# Shaping a minibinder for a Neobacillus DUF4145 domain-containing protein

The target is a DUF4145 domain-containing protein from Neobacillus: MKTEKKVKKKELIKQKDRDERGGRAKRLKFINEFYDTDKMRIVLGTSFTGYILEEAVNSFIYGNYIATVMMTQSVIEQTLKFNLQTESDMSFFDTINSCYEAEKISEEQKDAFHKLREIRNSYTHQPKYKRFENISEIDDLLLEDAKFALKTLFLFNY

The starting binder is: SKEKQELFLAIILVKLEQKFDALRRRYGFTDAHRAKLDRWERQAREKLIKQFGVDPDKVDKAEAELARNLPDEDISVNFLPPDPAALFR

Structure prediction before any mutation:
């Protein structure tokens, strides 16, 4: 009975892996289209910034789109504050604008980071009914949000 | 101040070199991979110096001094992608 139970458990794990593999391959392909094989991109921050960055990318690959958006914003906020060498209690809104005025980021980066901030706020504050009202479209909406979030990381040009 | 920016950048550049030395140990077994790593480190260094807008000679001096006794600040150079193996295919 234990041997039969163990074999059945292994088969269920294998089936789950097969069912998810196609989605992970597709999402990994998306990420790889943004990697520049002629350079290594760098995100400055603390060691913990690096842990969050890895989890943001892995969350996308595994289809955890809300986590992708939230972790990506955390990485961007930390690296912008790091570049400003400013107090940690400044809002993300003010941090973005301060980096732009200090010429640390481009206008394209400023606009993208503000859009990311608005997307993340739609998840965690008074949610707008119109954004998530169609249940059948939620997964596609979150996927596009997560794709957008990761794209903002690739706007850094180190 | 300019001195603070020079020190901050020097710490970053020491950490950058340490990160690329680790990559060279893990992936630098061919001349082609080593040359790619050397090019990427040089490019990142040049862009960081330009962004900070500081005198490269003063940074080089500060970097050399820091290599002997690096401050215990949590400053990290984090790669994107986090797993660089795909870049060496």
């Amino acid at each position: 009975m234990k041997t039969e139970k163990k074999v059945k458990k292994k088969e269920l794990i294998k089936q789950k892996d097969r069912d998810e593999r196609g989605g992970r391959a597709k999402r990994l392909k998306f990420i790889n289209e943004f990697y520049d094989t002629d350079k290594m991109r760098i995100v400055l921050g603390t060691s913990f910034t690096g842990y969050i960055l890895e989890e943001a990318v892995n969350s996308f690959i595994y289809g955890n789109y809300i986590a992708t958006v939230m972790m990506t914003q955390s990485v961007i906020e930390q690296t912008l504050k790091f570049n400003l060498q400013t107090e940690s209690d400044m809002s993300f809104f003010d941090t973005i604008n301060s980096c732009y005025e200090a010429e640390k980021i481009s206008e394209e980066q400023k606009d993208a980071f503000h859009k990311l901030r608005e997307i993340r706020n739609s998840y965690t504050h008074q949610p707008k009914y119109k954004r998530f009202e169609n249940i059948s479209e939620i997964d596609d909406l979150l996927l596009e949000d997560a794709k957008f979030a990761l794209k903002t990381l690739f706007l850094f040009n180190y | 101040s300019k001195e603070k920016q020079e020190l901050f950048l020097a710490i970053i550049l020491v950490k950058l070199e340490q990160k690329f030395d680790a990559l060279r140990r893990r992936y630098g077994f061919t001349d082609a991979h080593r040359a790619k790593l050397d090019r990427w480190e040089r490019q990142a260094r040049e862009k960081l110096i330009k962004q900070f807008g500081v005198d490269p000679d003063k940074v080089d001096k500060a970097e050399a001094e820091l290599a002997r006794n690096l401050p215990d600040e949590d400053i990290s150079v984090n790669f994107l992608p986090p797993d660089p193996a795909a870049l060496f295919r």

Nothing here is measured in a lab; every structure and every effect on binding is a model's prediction.

## Around target M40 and the G45 loop

Round 1 is Q5->Y + S76->L + L87->M, and predicted affinity falls sharply. In the starting binder, Q5 grazes target Q85, S76 makes a backbone hydrogen bond with target G45, and L87 rests on target M40. The variant cannot be placed reliably on the target, so its contacts offer no explanation. The starting design remains the current lead.

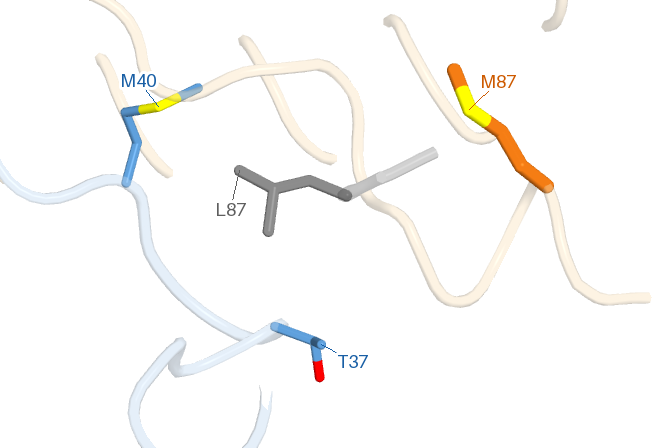
L87->M near target T37 and M40, with the variant laid onto the earlier pose, the old side chain gray, the new one orange and target residues blue. In every panel, a dashed line is a polar contact in that particular model; some don't hold up in repeat predictions, and the text doesn't count them.

Round 2, W40->F, shows essentially no change in modelled affinity and is not kept. Phenylalanine lies against target D38, K39 and M40 as tryptophan does, but cannot donate the hydrogen bond to the target's D38 backbone. The aromatic surface seems to matter more than that bond.

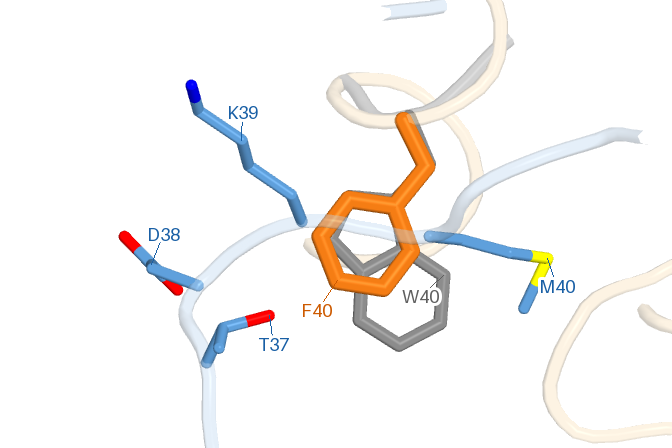
W40->F beside target T37, D38, K39 and M40.

Round 3 tries S76->A, which is expected to leave binding much as it is. Alanine retains the backbone bond to target G45 and the contact with target T46, suggesting that the serine hydroxyl is dispensable. The current lead keeps its serine.

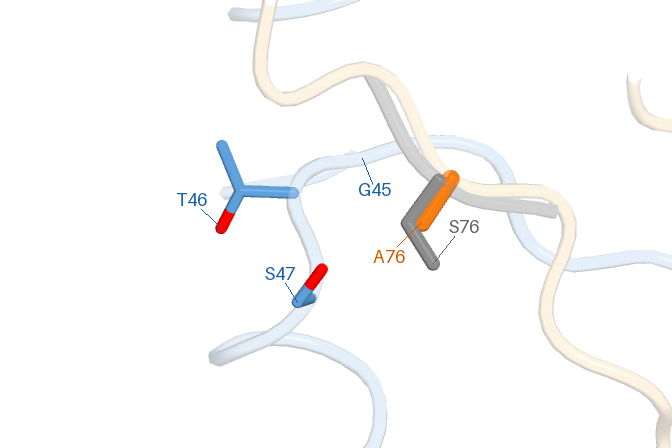
S76->A beside target G45, T46 and S47.

For round 4, I12->V + I75->L + L87->V, predicted affinity is lower. The first two replacements preserve their contacts with target L44 and F82, respectively, but the shorter V87 no longer reaches target M40. Binder N78 also loses packing on target V43 and a bond to target T46. Either site could contribute, and the set is dropped.

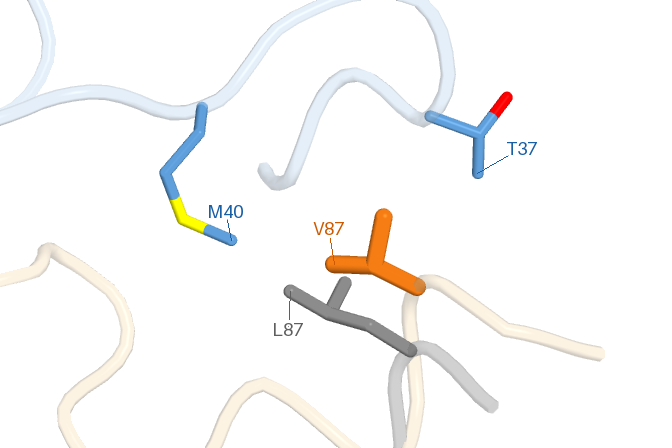
L87->V near target T37 and M40.

Round 5, K36->R, brings no real change in computed affinity. Both long, positive side chains only skim target T37. Binder W40 picks up contacts with target T37, and binder L87 with target Y35, but to no evident benefit, so the current lead stands.

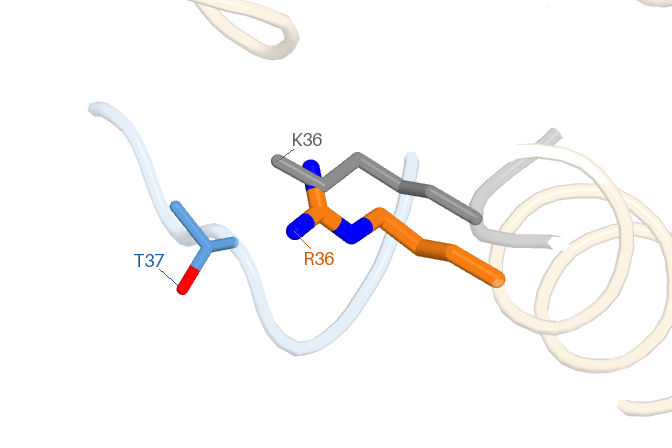
K36->R next to target T37.

Round 6, F8->Y + I12->F + S76->A, is expected to weaken binding greatly. In the binder's first helix, Y8 keeps target Q85 but loses target F82, which the bulkier F12 now touches along with target L44. Since S76->A is tolerated alone, the enlarged helix residues are the likelier cause, perhaps through crowding. None is kept.

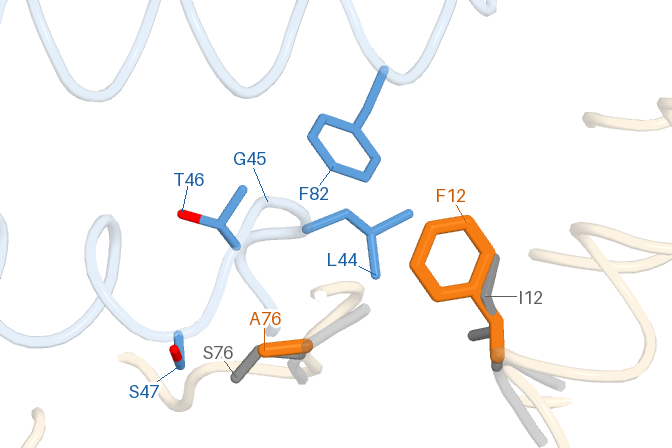
S76->A and I12->F with target L44, G45, T46, S47 and F82.

In round 7, P84->S, predicted affinity drops, so proline stays. It sits in the binder's fourth helix and only brushes target M40, while serine makes no lasting contact. So small a difference explains little; proline's rigid ring may instead help shape the binder's tail.

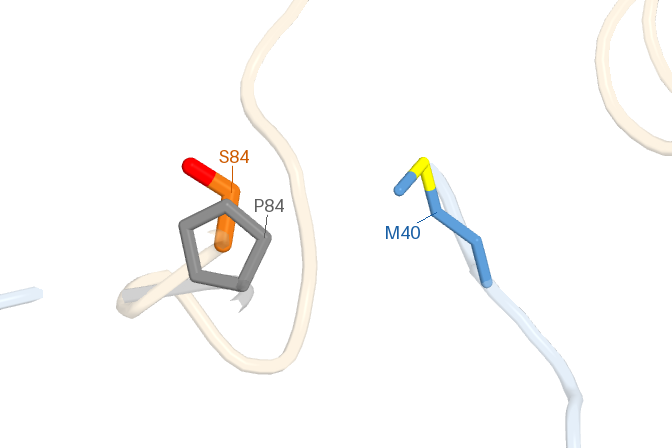
P84->S near target M40.

## The binder's strand and the helices beside it

Round 8, D38->N + S76->G + N78->H, leaves modelled affinity about level and is not adopted. Binder position 38 has no stable target contact either way, and G76 keeps its bond to target G45 while losing its packing on target T46. On the strand, H78 retains the backbone pairing with target V43, but its packing moves from target V43 and G50 to S47, T49 and G50. The surviving backbone bonds may explain the tolerance.

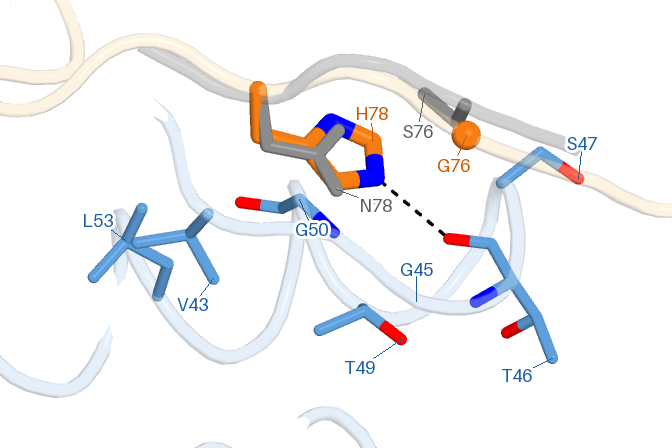
N78->H and S76->G among target V43, G45, T46, S47, T49 and G50.

Round 9, Q51->N + D74->K + P84->L, is predicted to weaken binding. Binder D74 hydrogen-bonds to both the side chain and backbone of target S47, and the longer, positive lysine does neither. The shorter N51 loses a hydrogen bond to target Y158. L84 gains packing on target M40, apparently too little to compensate, and the current lead holds.

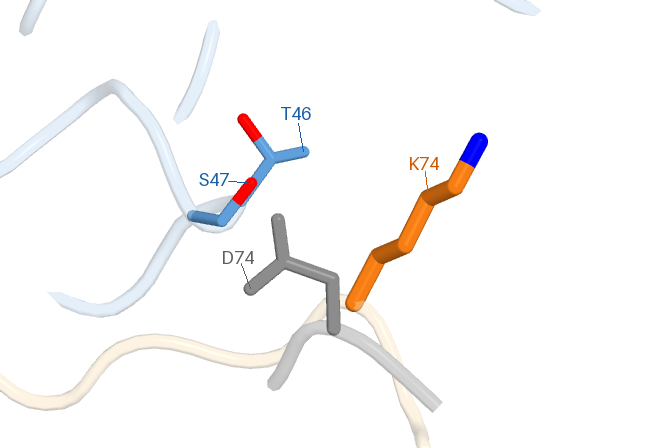
D74->K beside target T46 and S47.

For round 10, Q43->R, predicted affinity is essentially unaltered. Glutamine, on the second helix, only grazes target D38 and K39. Arginine hydrogen-bonds to target N157 and lies against target K39, bringing positive charges together. Repulsion may cancel the gain, and the replacement is left behind.

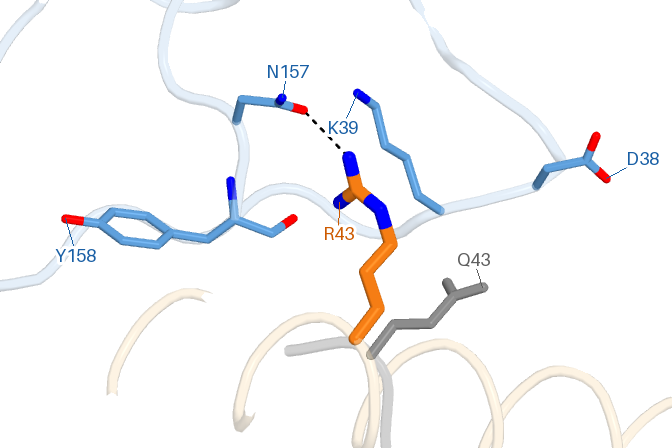
Q43->R with target D38, K39, N157 and Y158.

Round 11, L48->D + L80->V + L87->G, shows a large loss in computed affinity and is discarded. Charged D48 gives up target Y158, G87 has no side chain to offer target M40, and V80 trades target L53 for V43 while keeping its backbone bond to target R41. The binder also shifts, pulling W40 off target D38 and K39. Together, these leucines probably help seat it.

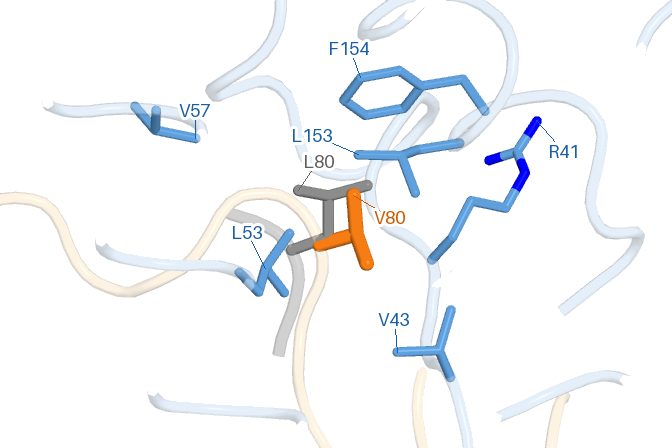
L80->V among target R41, V43, L53, V57, L153 and F154.

Round 12, F8->H + E17->H + A44->L, is expected to strengthen binding. Binder A44 scarcely reaches target I42, whereas leucine there meets target M40, I42 and Y158. H8 preserves the contacts with target F82 and Q85, and position 17 has no steady partner before or after. The binder's tail also gains contacts with target Y35 and F154, though Q51 and N78 each lose a hydrogen bond. Filling the hydrophobic gap at binder position 44 is a plausible reason, but it is not tested alone. All three replacements enter the current lead.

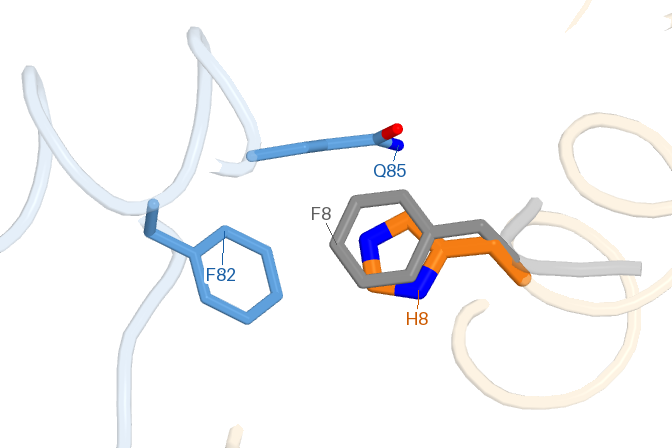
F8->H beside target F82 and Q85.

In round 13, S76->P + F79->M + P84->K, predicted affinity is far lower. Proline has no backbone NH to donate, and the bond from position 76 to target G45 disappears. M79 keeps target M40 but loses phenylalanine's contact with target I42, while K84 replaces the proline favored in round 7. Each could hurt, and none is carried forward.

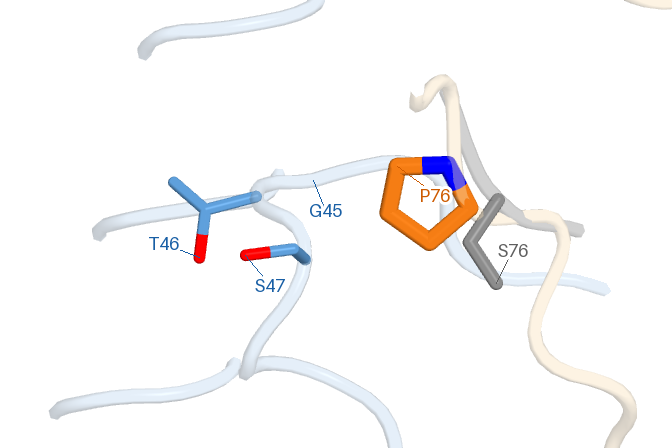
S76->P against target G45, T46 and S47.

Round 14, W40->L + D74->A + F79->L, gives a loss in modelled affinity. L40 still touches target K39 and M40 but lacks tryptophan's bonds to the target backbone at T37 and D38. A74 forfeits the bonds to target S47, and L79 only skims target M40 and I42, where the ring sat closely. The smaller side chains seem to loosen several sites at once, and the current lead is unchanged.

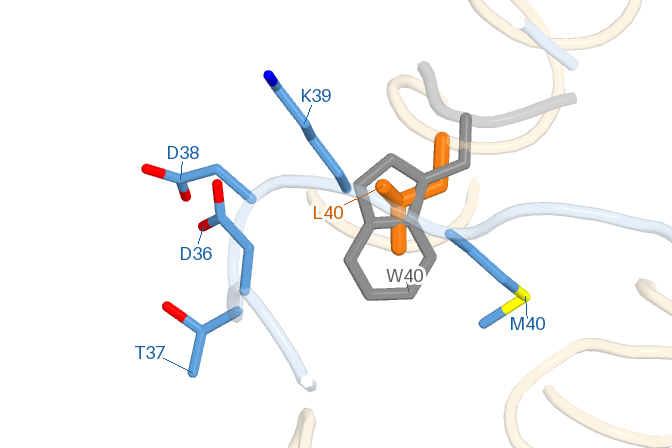
W40->L along target D36, T37, D38, K39 and M40.

## Around target N83 and S47

Round 15, Q51->Y, is predicted to strengthen binding. In the current lead, this second-helix glutamine simply rests against target Y158. Tyrosine keeps that contact and adds packing and hydrogen bonds with target N83 and K104, while neighboring binder F52 settles onto target L44 and N83. A broad ring with a polar tip appears to suit this partly aromatic, partly polar patch. Y51 joins the current lead.

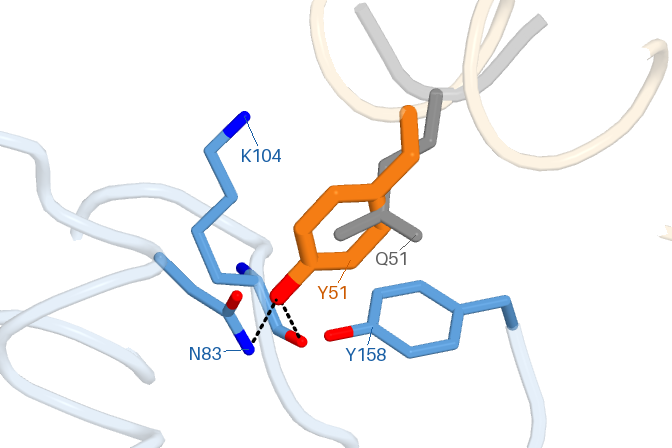
Q51->Y with target N83, K104 and Y158.

For round 16, Q5->H + D74->L + N78->Y, predicted affinity declines, and the set is dropped. H5 moves into closer contact with target Q85. Y78 loses packing on target V43 but keeps the backbone pairing and adds bonds to the target backbone at T46, S47 and G50. Nonpolar L74, however, loses aspartate's bonds to target S47, and binder Y51 loses its bond to target N83. These losses may outweigh the additions.

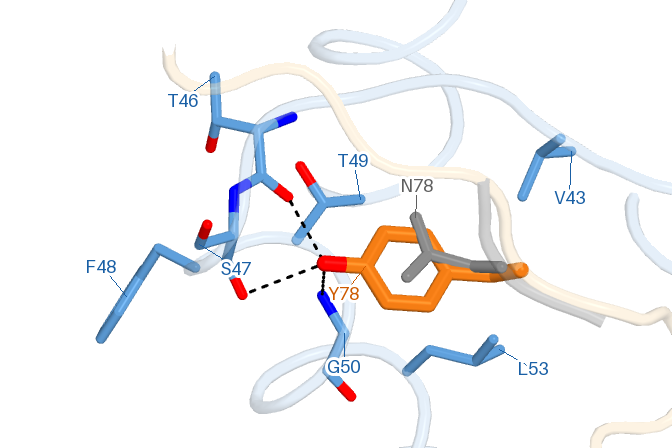
N78->Y among target V43, T46, S47, T49 and G50.

## The whole interface

The best design overall carries F8->H + E17->H + A44->L + Q51->Y and is predicted to bind better than the start, with a confidently modelled interface: SKEKQELHLAIILVKLHQKFDALRRRYGFTDAHRAKLDRWERQLREKLIKYFGVDPDKVDKAEAELARNLPDEDISVNFLPPDPAALFR

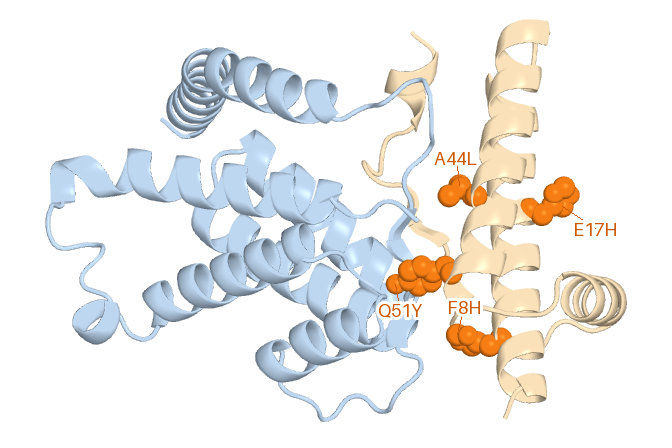
The final complex, with the target pale blue, the binder pale orange and side chains that differ from the start as orange spheres.

The predictions favor a second helix that covers target M40, I42 and Y158 with substantial hydrophobic side chains: an aromatic at binder position 40 and leucines at 44 and 48. Tyrosine at binder position 51, reaching target N83 and K104, is the one improvement shown in isolation.

They also favor intact backbone bonds from binder positions 76, 78 and 80 to target G45, V43 and R41. Serine, alanine or glycine is tolerated at 76, and asparagine or histidine at 78. Around these, the preferred binders keep D74 for hydrogen bonding to target S47, F79 and L87 against target M40, L80 against target L53, L153 and F154, and proline at 84.

The predictions argue against serine at binder position 84. They also caution against proline at 76, losing the aspartate at 74, trimming the hydrophobic anchors, and enlarging positions 8 and 12 together, though those warnings all come from combined replacements.